Designing a minibinder against ribosomal protein bL21

The target is bL21, a protein of the large ribosomal subunit, here from Chloroflexota. Its binding site poses a mixed problem. Strand residues Ile5, Leu40, Leu41, Ile48 and Val50 offer a greasy surface, but Gln12, Lys11 and Lys14 sit beside them, and the loops at Gly10 and Gly51 to Pro53 expose backbone that can hydrogen-bond. A binder must bury oil without leaving polar groups or charges unanswered. Every structure and binding outcome described here is computed; none has been measured in a laboratory.

Target sequence: MHYAIIQSGGKQYKAIPGDVIDVDHLPDKEGKNITLKQVLLVANDDEILVGTPTVKGASVKAKVLEHYRGRKILVFKYIPRENYRRRKGHRQTYTRLQINKITVKSKE

The starting binder has 72 residues, with two helices joined by an acidic loop. Helix 1 sets Ile17, Arg18 and Leu21 against the greasy strands, while Asp25 pairs with the target's Lys14. Helix 2 adds Ile52, Gln56, Ala59 and Ile60.

Starting binder sequence: SKAERIRRLKKQYFQFIRELLEIYDELQEEAEEEEEDEEGEEEAEEEQRQIIRLMQTIAIEYERRIERIEQQ

Predicted structure:
């Protein structure tokens, strides 16, 4: 299994090539290919690279699929609690990323 | 020999890191299942951050131990 743990916006995300993740807003436009350099860890079947604080030479290539506003879409059903609707004035923007590739420069 | 000591240390290190990653993954699943409990989700995410910090500390110590063995 090949994946990375990245840091974006003070939060951590597991990045698996081929997967789609939703992160806190990024300024890049839809369709743009971006490189995420805050890589905290890279895991392969053979080895695990742990950053101190980041894995040097590591990056994650991703494509910005879309930006959307509102609460993160975690629940198919709307939340039964009244608080869900009260967030009308508190709009957070999320960025959906297609994870394409993890690049690591190997030493030795 | 140096090479054998390094090999054993490396094996122990990666085993420990893998065990921590398993805990990290279990916390990820817990956070996703806590959709109706925002406090539970935040708690699991905080524990994940602590796991990462622990791994970073262990990695620094591992590198120091390797250096000490190579200098002997």
């Amino acid at each position: 299994m090949h994946y990375a743990i990245i840091q974006s916006g003070g939060k951590q995300y597991k990045a698996i090539p081929g997967d789609v993740i939703d992160v806190d807003h990024l300024p890049d436009k839809e369709g743009k290919n971006i490189t995420l350099k805050q890589v905290l860890l890279v895991a392969n079947d053979d080895e695990i690279l742990v950053g101190t604080p980041t894995v040097k030479g590591a990056s994650v290539k991703a494509k910005v699929l879309e930006h959307y506003r509102g609460r993160k879409i975690l629940v198919f059903k709307y939340i039964p609690r009244e608080n869900y609707r009260r967030r009308k004035g508190h709009r957070q923007t999320y960025t959906r990323l297609q994870i394409n590739k993890i690049t690591v420069k190997s030493k030795e | 020999s140096k090479a054998e000591r390094i090999r054993r240390l490396k094996k122990q290190y990666f085993q420990f890191i893998r065990e921590l990653l398993e805990i990290y993954d279990e916390l990820q699943e817990e956070a996703e299942e806590e959709e109706e409990d925002e406090e539970g989700e935040e708690e699991a995410e905080e524990e994940q951050r602590q796991i990462i910090r622990l791994m970073q500390t262990i990695a620094i110590e591992y590198e120091r131990r390797i250096e000490r063995i190579e200098q002997q």

1. Problem: Tyr24, on helix 1, lies against the target's Ile5 and hydrogen-bonds to Gln12. Ala59, on helix 2, touches Val50. True or false: the candidate with Tyr24→Trp and Ala59→Tyr is predicted to bind less tightly than the starting design does. Solution: False; it is predicted to bind more tightly, and both edits carry forward. Trp24 keeps the Gln12 hydrogen bond and spreads over Ile5, Gln12, Tyr13 and Lys14, while Tyr59 reaches Val50 and Thr52. Larger aromatic surfaces probably help, though the two edits cannot be separated.

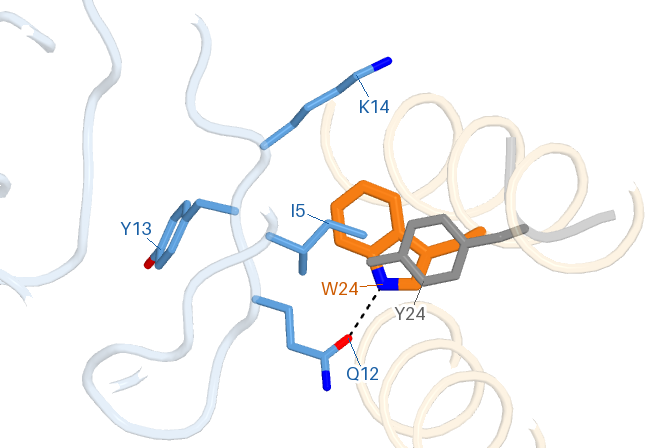
Close-up of Tyr24→Trp near the target's Ile5, Gln12, Tyr13 and Lys14, with the old side chain gray, the new one orange and the target's residues blue. In every panel, a dashed line is a polar contact in that particular model; some don't hold up in repeat predictions, and the text doesn't count them.

2. Problem: Glu36, in the loop, has no lasting target contact. Arg49, on helix 2, hydrogen-bonds to the backbone of the target's Gly10. Do Glu36→Asp and Arg49→Tyr weaken or strengthen the predicted association? Solution: They weaken it, by prediction, and the running best stays. Asp36 still touches nothing. Tyr49 loses the Gly10 bond and only grazes Gln7 and Gln12, and Ile52 lets go of Gln12. The lost hydrogen bond is a likely reason.

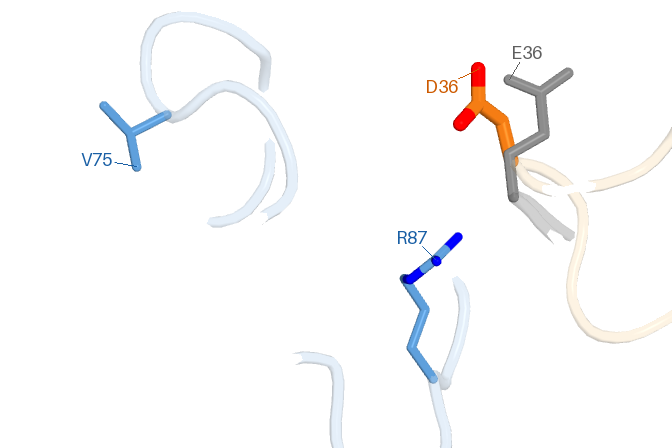
Close-up of Glu36→Asp near the target's Val75 and Arg87.

3. Problem: Glu35, in the loop, rests on the target's Lys72, and Glu41, at the start of helix 2, has no lasting contact. If Glu35→Ala and Glu41→Val were made, would predicted binding suffer? Solution: No, it is expected to hold steady, and the running best stays. Ala35 scarcely reaches Lys72 and Val41 touches nothing. The Lys72 contact probably contributes little.

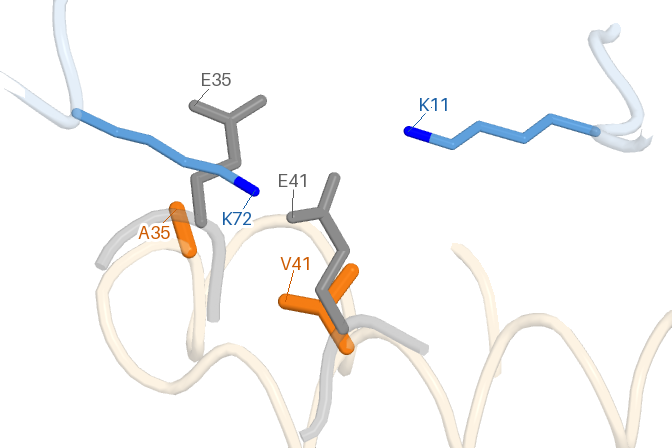
Close-up of Glu35→Ala and Glu41→Val near the target's Lys11 and Lys72.

4. Problem: Glu35 rests on Lys72, while Glu38, near the start of helix 2, just brushes the target's Arg86. State whether Glu35→Pro with Glu38→Gly is favourable or unfavourable for predicted binding. Solution: Neither; the pair looks neutral in the prediction, and the running best stays. Both new residues sit clear of the target, while Phe14 on helix 1 gains contact with Ile48. Contacts this loose were probably worth little.

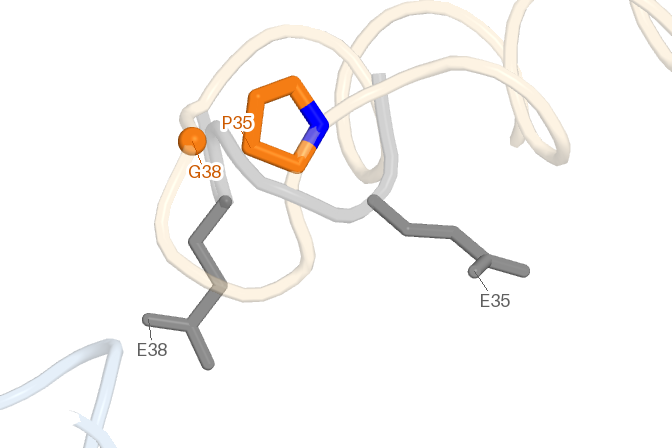
Close-up of Glu35→Pro and Glu38→Gly, with the old binder laid onto the new pose and no target residue close enough to be drawn.

5. Problem: The same loop offers Glu35, against Lys72, and Glu36, which touches nothing lasting. What is the expected binding outcome of Glu35→Asp with Glu36→Lys? Solution: Probably unchanged binding, so the running best stays. Neither Asp35 nor Lys36 makes a lasting target contact. Even reversing a charge at 36 seems to matter little when the side chain is free in solvent.

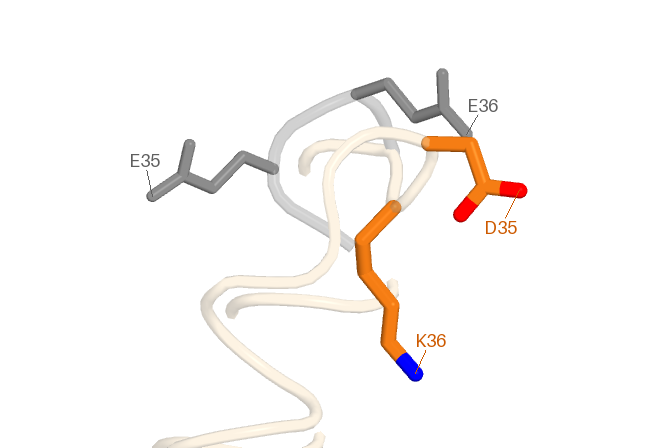
Close-up of Glu35→Asp and Glu36→Lys, with the old binder laid onto the new pose and no target residue close enough to be drawn.

6. Problem: Asp37, in the loop, touches nothing lasting. Ile52, on helix 2, sits against the target's Ile5, Gln12 and Leu40. Is the binder improved, by prediction, with Asp37→Trp and Ile52→Val? Solution: It appears not; predicted binding is about the same, and the running best stays. Trp37 finds Val75 and Lys77, but the smaller Val52 loses Ile5, and the whole pose shifts. Gains and losses may cancel, though the contacts cannot prove it.

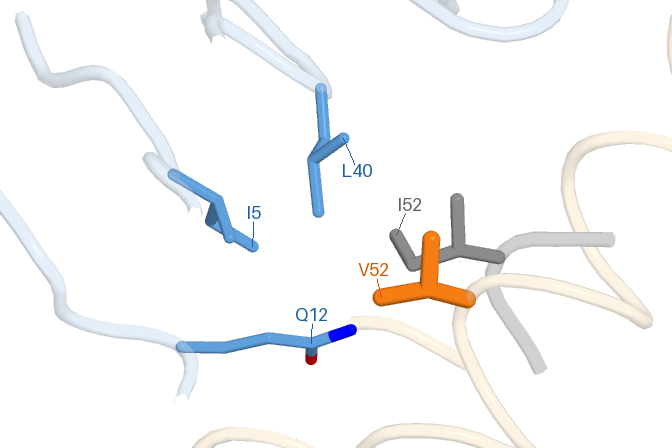
Close-up of Ile52→Val near the target's Ile5, Gln12 and Leu40.

7. Problem: Leu21, on helix 1, is buried against the target's Leu41 and Ile48, while Glu36 in the loop is free. True or false: the candidate with Leu21→Asp and Glu36→Trp is predicted to bind less tightly than the running best does. Solution: True; it is predicted to bind far less tightly, and the running best stays. The model no longer places the binder with any confidence, so there are no new contacts to read. A negative charge facing two greasy residues is the likelier culprit.

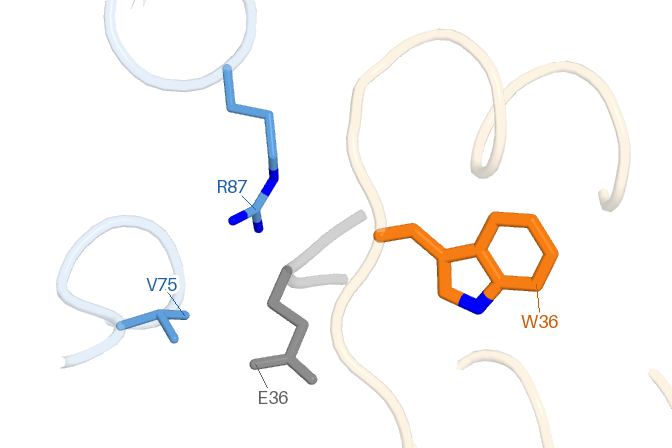
Close-up of Glu36→Trp near the target's Val75 and Arg87, with the variant laid onto the earlier design's pose.

8. Problem: Gln15, on helix 1, has no lasting contact. Trp24 covers Ile5, Gln12, Tyr13 and Lys14 and hydrogen-bonds to Gln12. Do Gln15→Ala and Trp24→Phe weaken or strengthen the predicted association? Solution: They weaken it greatly, by prediction, and the running best stays. Phe24 still meets Ile5 and Gln12 but loses Tyr13, Lys14 and the hydrogen bond. Phenylalanine is aromatic but has no hydrogen-bonding group, which probably matters beside Gln12.

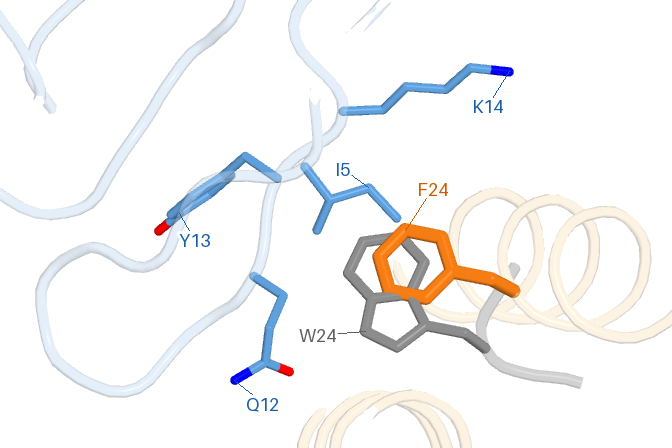
Close-up of Trp24→Phe near the target's Ile5, Gln12, Tyr13 and Lys14.

9. Problem: Glu35 rests on Lys72, and Met55, on helix 2, lightly meets the target's Leu41 and Val50. If Glu35→Pro and Met55→Asn were made, would predicted binding suffer? Solution: Yes, it is expected to suffer badly, and the running best stays. No trustworthy placement remains. Asn55 would put a polar amide beside greasy residues, a plausible cause, but this pair alone cannot settle it.

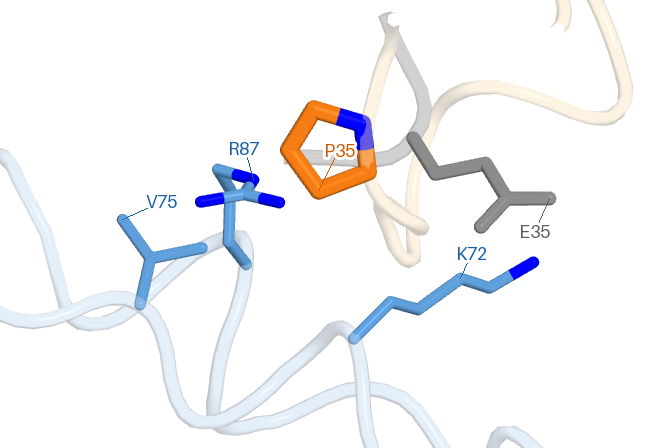
Close-up of Glu35→Pro near the target's Lys72, Val75 and Arg87, with the variant laid onto the earlier design's pose.

10. Problem: Glu36 is free in the loop, and Arg49 hydrogen-bonds to the backbone of Gly10. State whether Glu36→Arg with Arg49→Trp is favourable or unfavourable for predicted binding. Solution: Unfavourable, by prediction; the running best stays. Trp49 keeps the Gly10 bond and adds Gln7, Gln12 and Leu40, while Arg36 grazes Leu74. Yet Trp24 loses Tyr13, and Ile52 loses Gln12 and Leu40. The bulky new ring may displace neighbours that were already well placed.

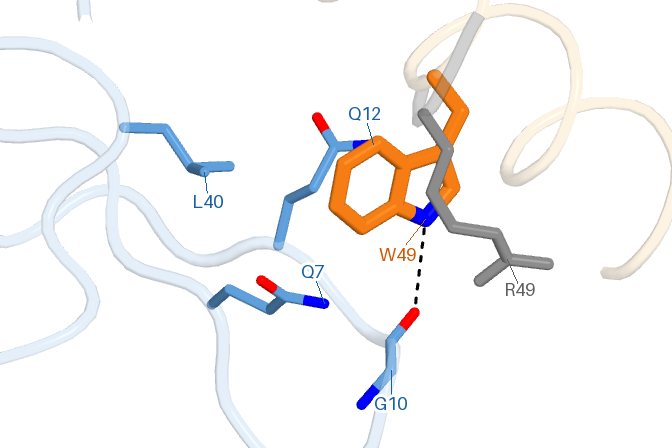
Close-up of Arg49→Trp near the target's Gln7, Gly10, Gln12 and Leu40.

11. Problem: Glu30, on helix 1, touches nothing lasting, and Met55 lightly meets Leu41 and Val50. What is the expected binding outcome of Glu30→Ala with Met55→Leu? Solution: Probably improved binding, and both edits join the running best. Leu55 meets the same two residues just as lightly; Phe14 gains Ile48 and Tyr59 loses Thr52. These contacts do not explain the gain, nor show which edit supplies it.

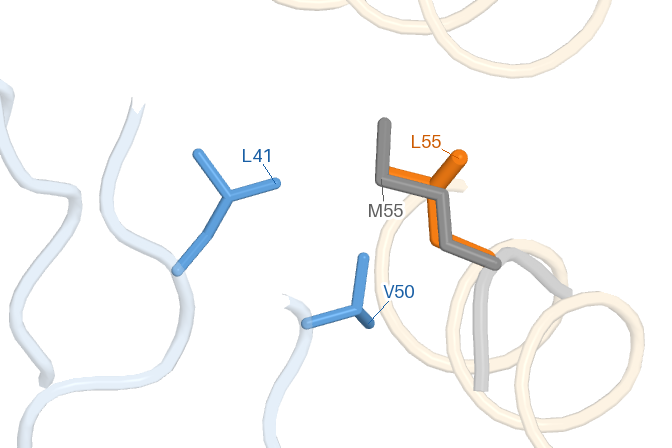
Close-up of Met55→Leu near the target's Leu41 and Val50.

12. Problem: Trp24 covers Ile5, Gln12, Tyr13 and Lys14, with its hydrogen bond to Gln12, and Ile60, on helix 2, sits against Thr52. Is the binder improved, by prediction, with Trp24→Ile and Ile60→Val? Solution: It appears not; predicted binding worsens greatly, and the running best stays. The model finds no reliable placement. Isoleucine has neither the aromatic surface nor the hydrogen-bonding group of tryptophan, a likely reason.

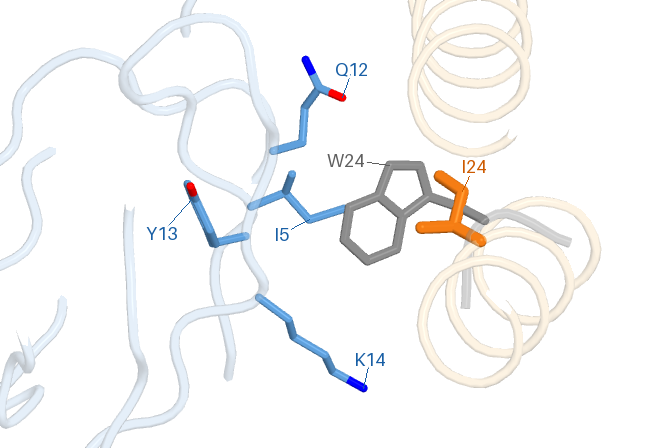
Close-up of Trp24→Ile near the target's Ile5, Gln12, Tyr13 and Lys14.

13. Problem: Glu42, on helix 2, is free, and Ile52 sits against Ile5, Gln12 and Leu40. True or false: the candidate with Glu42→Arg and Ile52→Arg is predicted to bind less tightly than the running best does. Solution: True; it is predicted to bind less tightly, and the running best stays. Arg52 keeps Leu40 and hydrogen-bonds to the backbone of Pro53, but gives up Ile5 and Gln12, and Arg49 loses its Gly10 bond. Arg42 touches nothing. A charged side chain probably suits this greasy spot poorly.

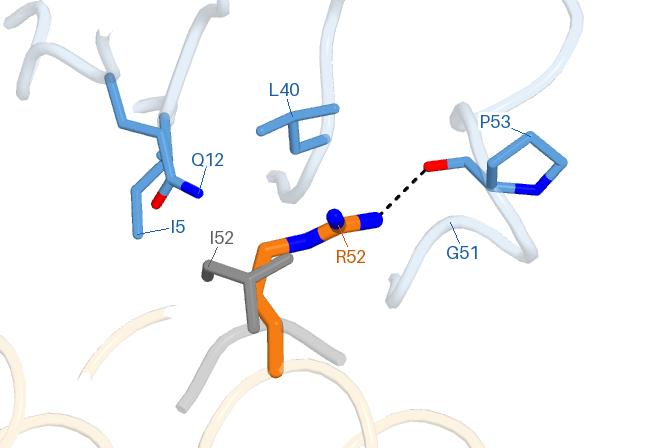
Close-up of Ile52→Arg near the target's Ile5, Gln12, Leu40, Gly51 and Pro53.

14. Problem: Glu38, now tested by itself, just brushes the target's His90. Does Glu38→Gly weaken or strengthen the predicted association? Solution: It does neither, by prediction, and the running best stays. Gly38 touches nothing, and Leu21 loses Ile48 without a visible cost. The glutamate's loose contact was probably worth little.

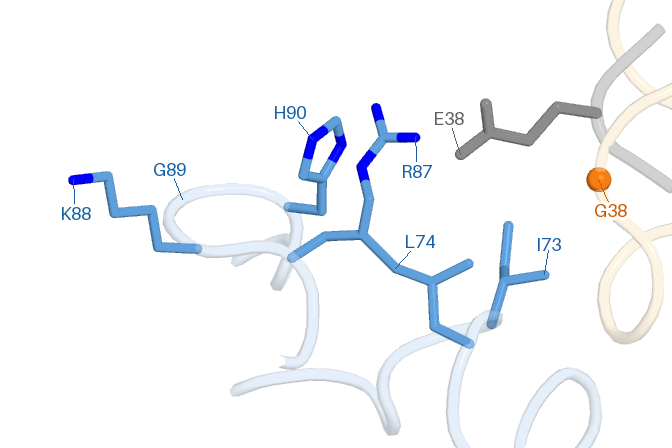
Close-up of Glu38→Gly near the target's Ile73, Leu74, Arg87, Lys88, Gly89 and His90.

15. Problem: Glu45, on helix 2, lies against the target's Lys11 and forms a salt bridge with it. If Glu45→His were made, would predicted binding suffer? Solution: No, it is expected to improve, and the edit joins the running best. His45 stays against Lys11 without the salt bridge, Gln56 gains Gly51, and Leu21 loses Ile48. As the only edit, it earns the credit, but the contacts leave the reason open.

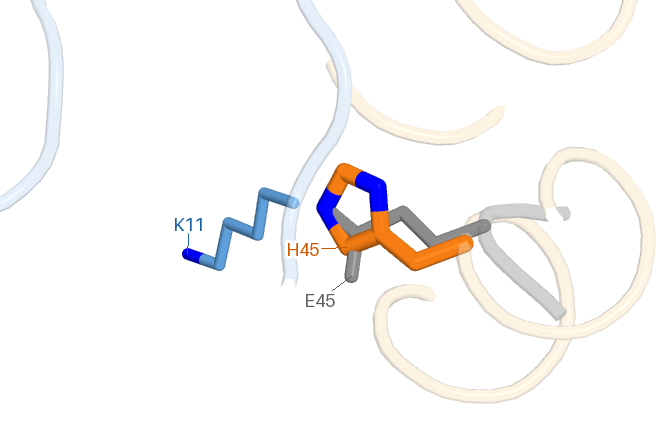
Close-up of Glu45→His near the target's Lys11.

16. Problem: Glu36 now grazes Leu74 and Lys77, and Glu61, on helix 2, is free. State whether Glu36→Asp with Glu61→Ala is favourable or unfavourable for predicted binding. Solution: Neither; it looks neutral in the prediction, and the running best stays. Asp36 meets Val75, Ala61 touches nothing, and Leu55 settles more firmly on Leu41 and Val50. An acid beside a valine probably gains little.

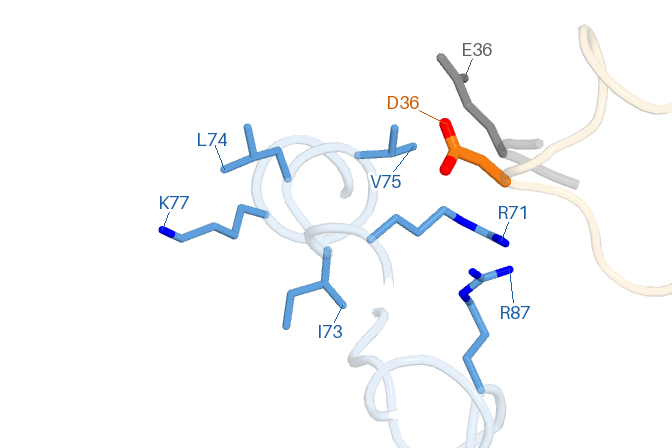
Close-up of Glu36→Asp near the target's Arg71, Ile73, Leu74, Val75, Lys77 and Arg87.

17. Problem: Glu35, alone this time, lightly meets the target's Ile73. What is the expected binding outcome of Glu35→Pro? Solution: Probably unchanged binding; the running best stays. Pro35 lightly meets Leu74 instead. One marginal contact replaces another, which fits the result.

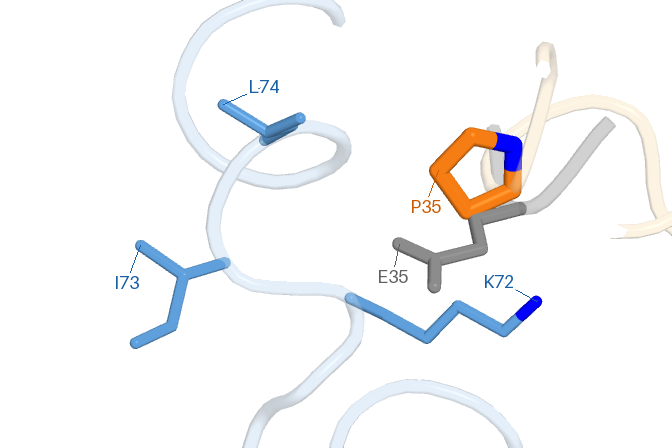
Close-up of Glu35→Pro near the target's Lys72, Ile73 and Leu74.

18. Problem: Glu35 still has only its light touch on Ile73. Is the binder improved, by prediction, with Glu35→Phe? Solution: It appears not; predicted binding stays about the same, and so does the running best. Phe35 merely skims Asn83. A large ring probably adds little where it finds no surface to cover.

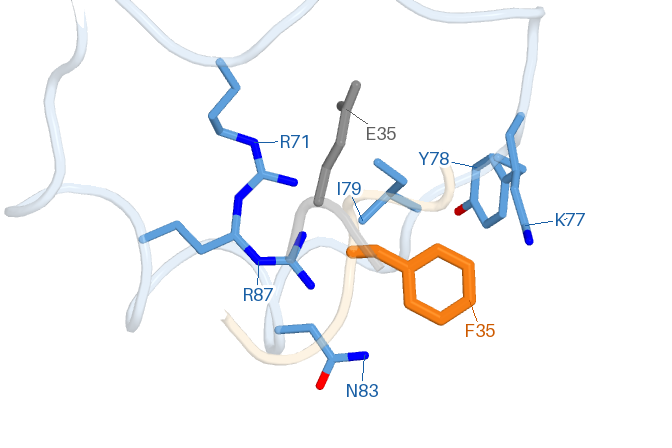
Close-up of Glu35→Phe near the target's Arg71, Lys77, Tyr78, Ile79, Asn83 and Arg87, with the old binder laid onto the new pose.

The overall best is therefore the candidate from the fifteenth trial, which carries Tyr24→Trp, Glu30→Ala, Glu45→His, Met55→Leu and Ala59→Tyr. It is predicted to bind far better than the starting design.

Final binder sequence: SKAERIRRLKKQYFQFIRELLEIWDELQEAAEEEEEDEEGEEEAHEEQRQIIRLLQTIYIEYERRIERIEQQ

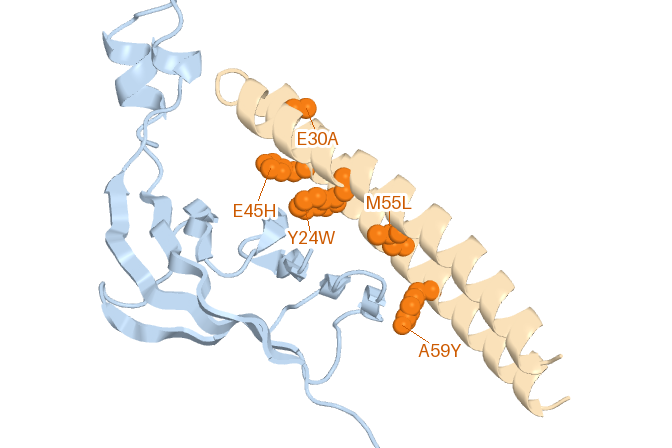
The whole final complex, with the target pale blue, the binder pale orange and the side chains that differ from the start shown as orange spheres.

What this target wants from a binder

The predictions favor a greasy core with polar contacts at its edge. On helix 1, position 24 wants tryptophan, which covers Ile5 and Tyr13 and hydrogen-bonds to Gln12; the phenylalanine and isoleucine candidates both fell far behind, though each carried a second edit. Position 21 wants a greasy side chain such as leucine against Leu41, and Asp25 answers Lys14.

On helix 2, position 52 wants a branched, greasy residue: isoleucine serves, valine came out level in a pair, and arginine came with a loss. Position 49 favors arginine, bonded to the Gly10 backbone; tyrosine and tryptophan both came in weaker pairs. Position 45 prefers histidine to glutamate, the clearest single-edit lesson. Leucine at 55 and tyrosine at 59 arrived in improved pairs, so their own shares are unknown. Asparagine at 55 is suspect, because its partner, proline at 35, proved neutral alone.

Avoid putting charge into the greasy patch, or trading away tryptophan's hydrogen bond for bulk alone. Expect little from the loop: position 35 tolerated alanine, proline, aspartate and phenylalanine, and glycine at 38 changed nothing.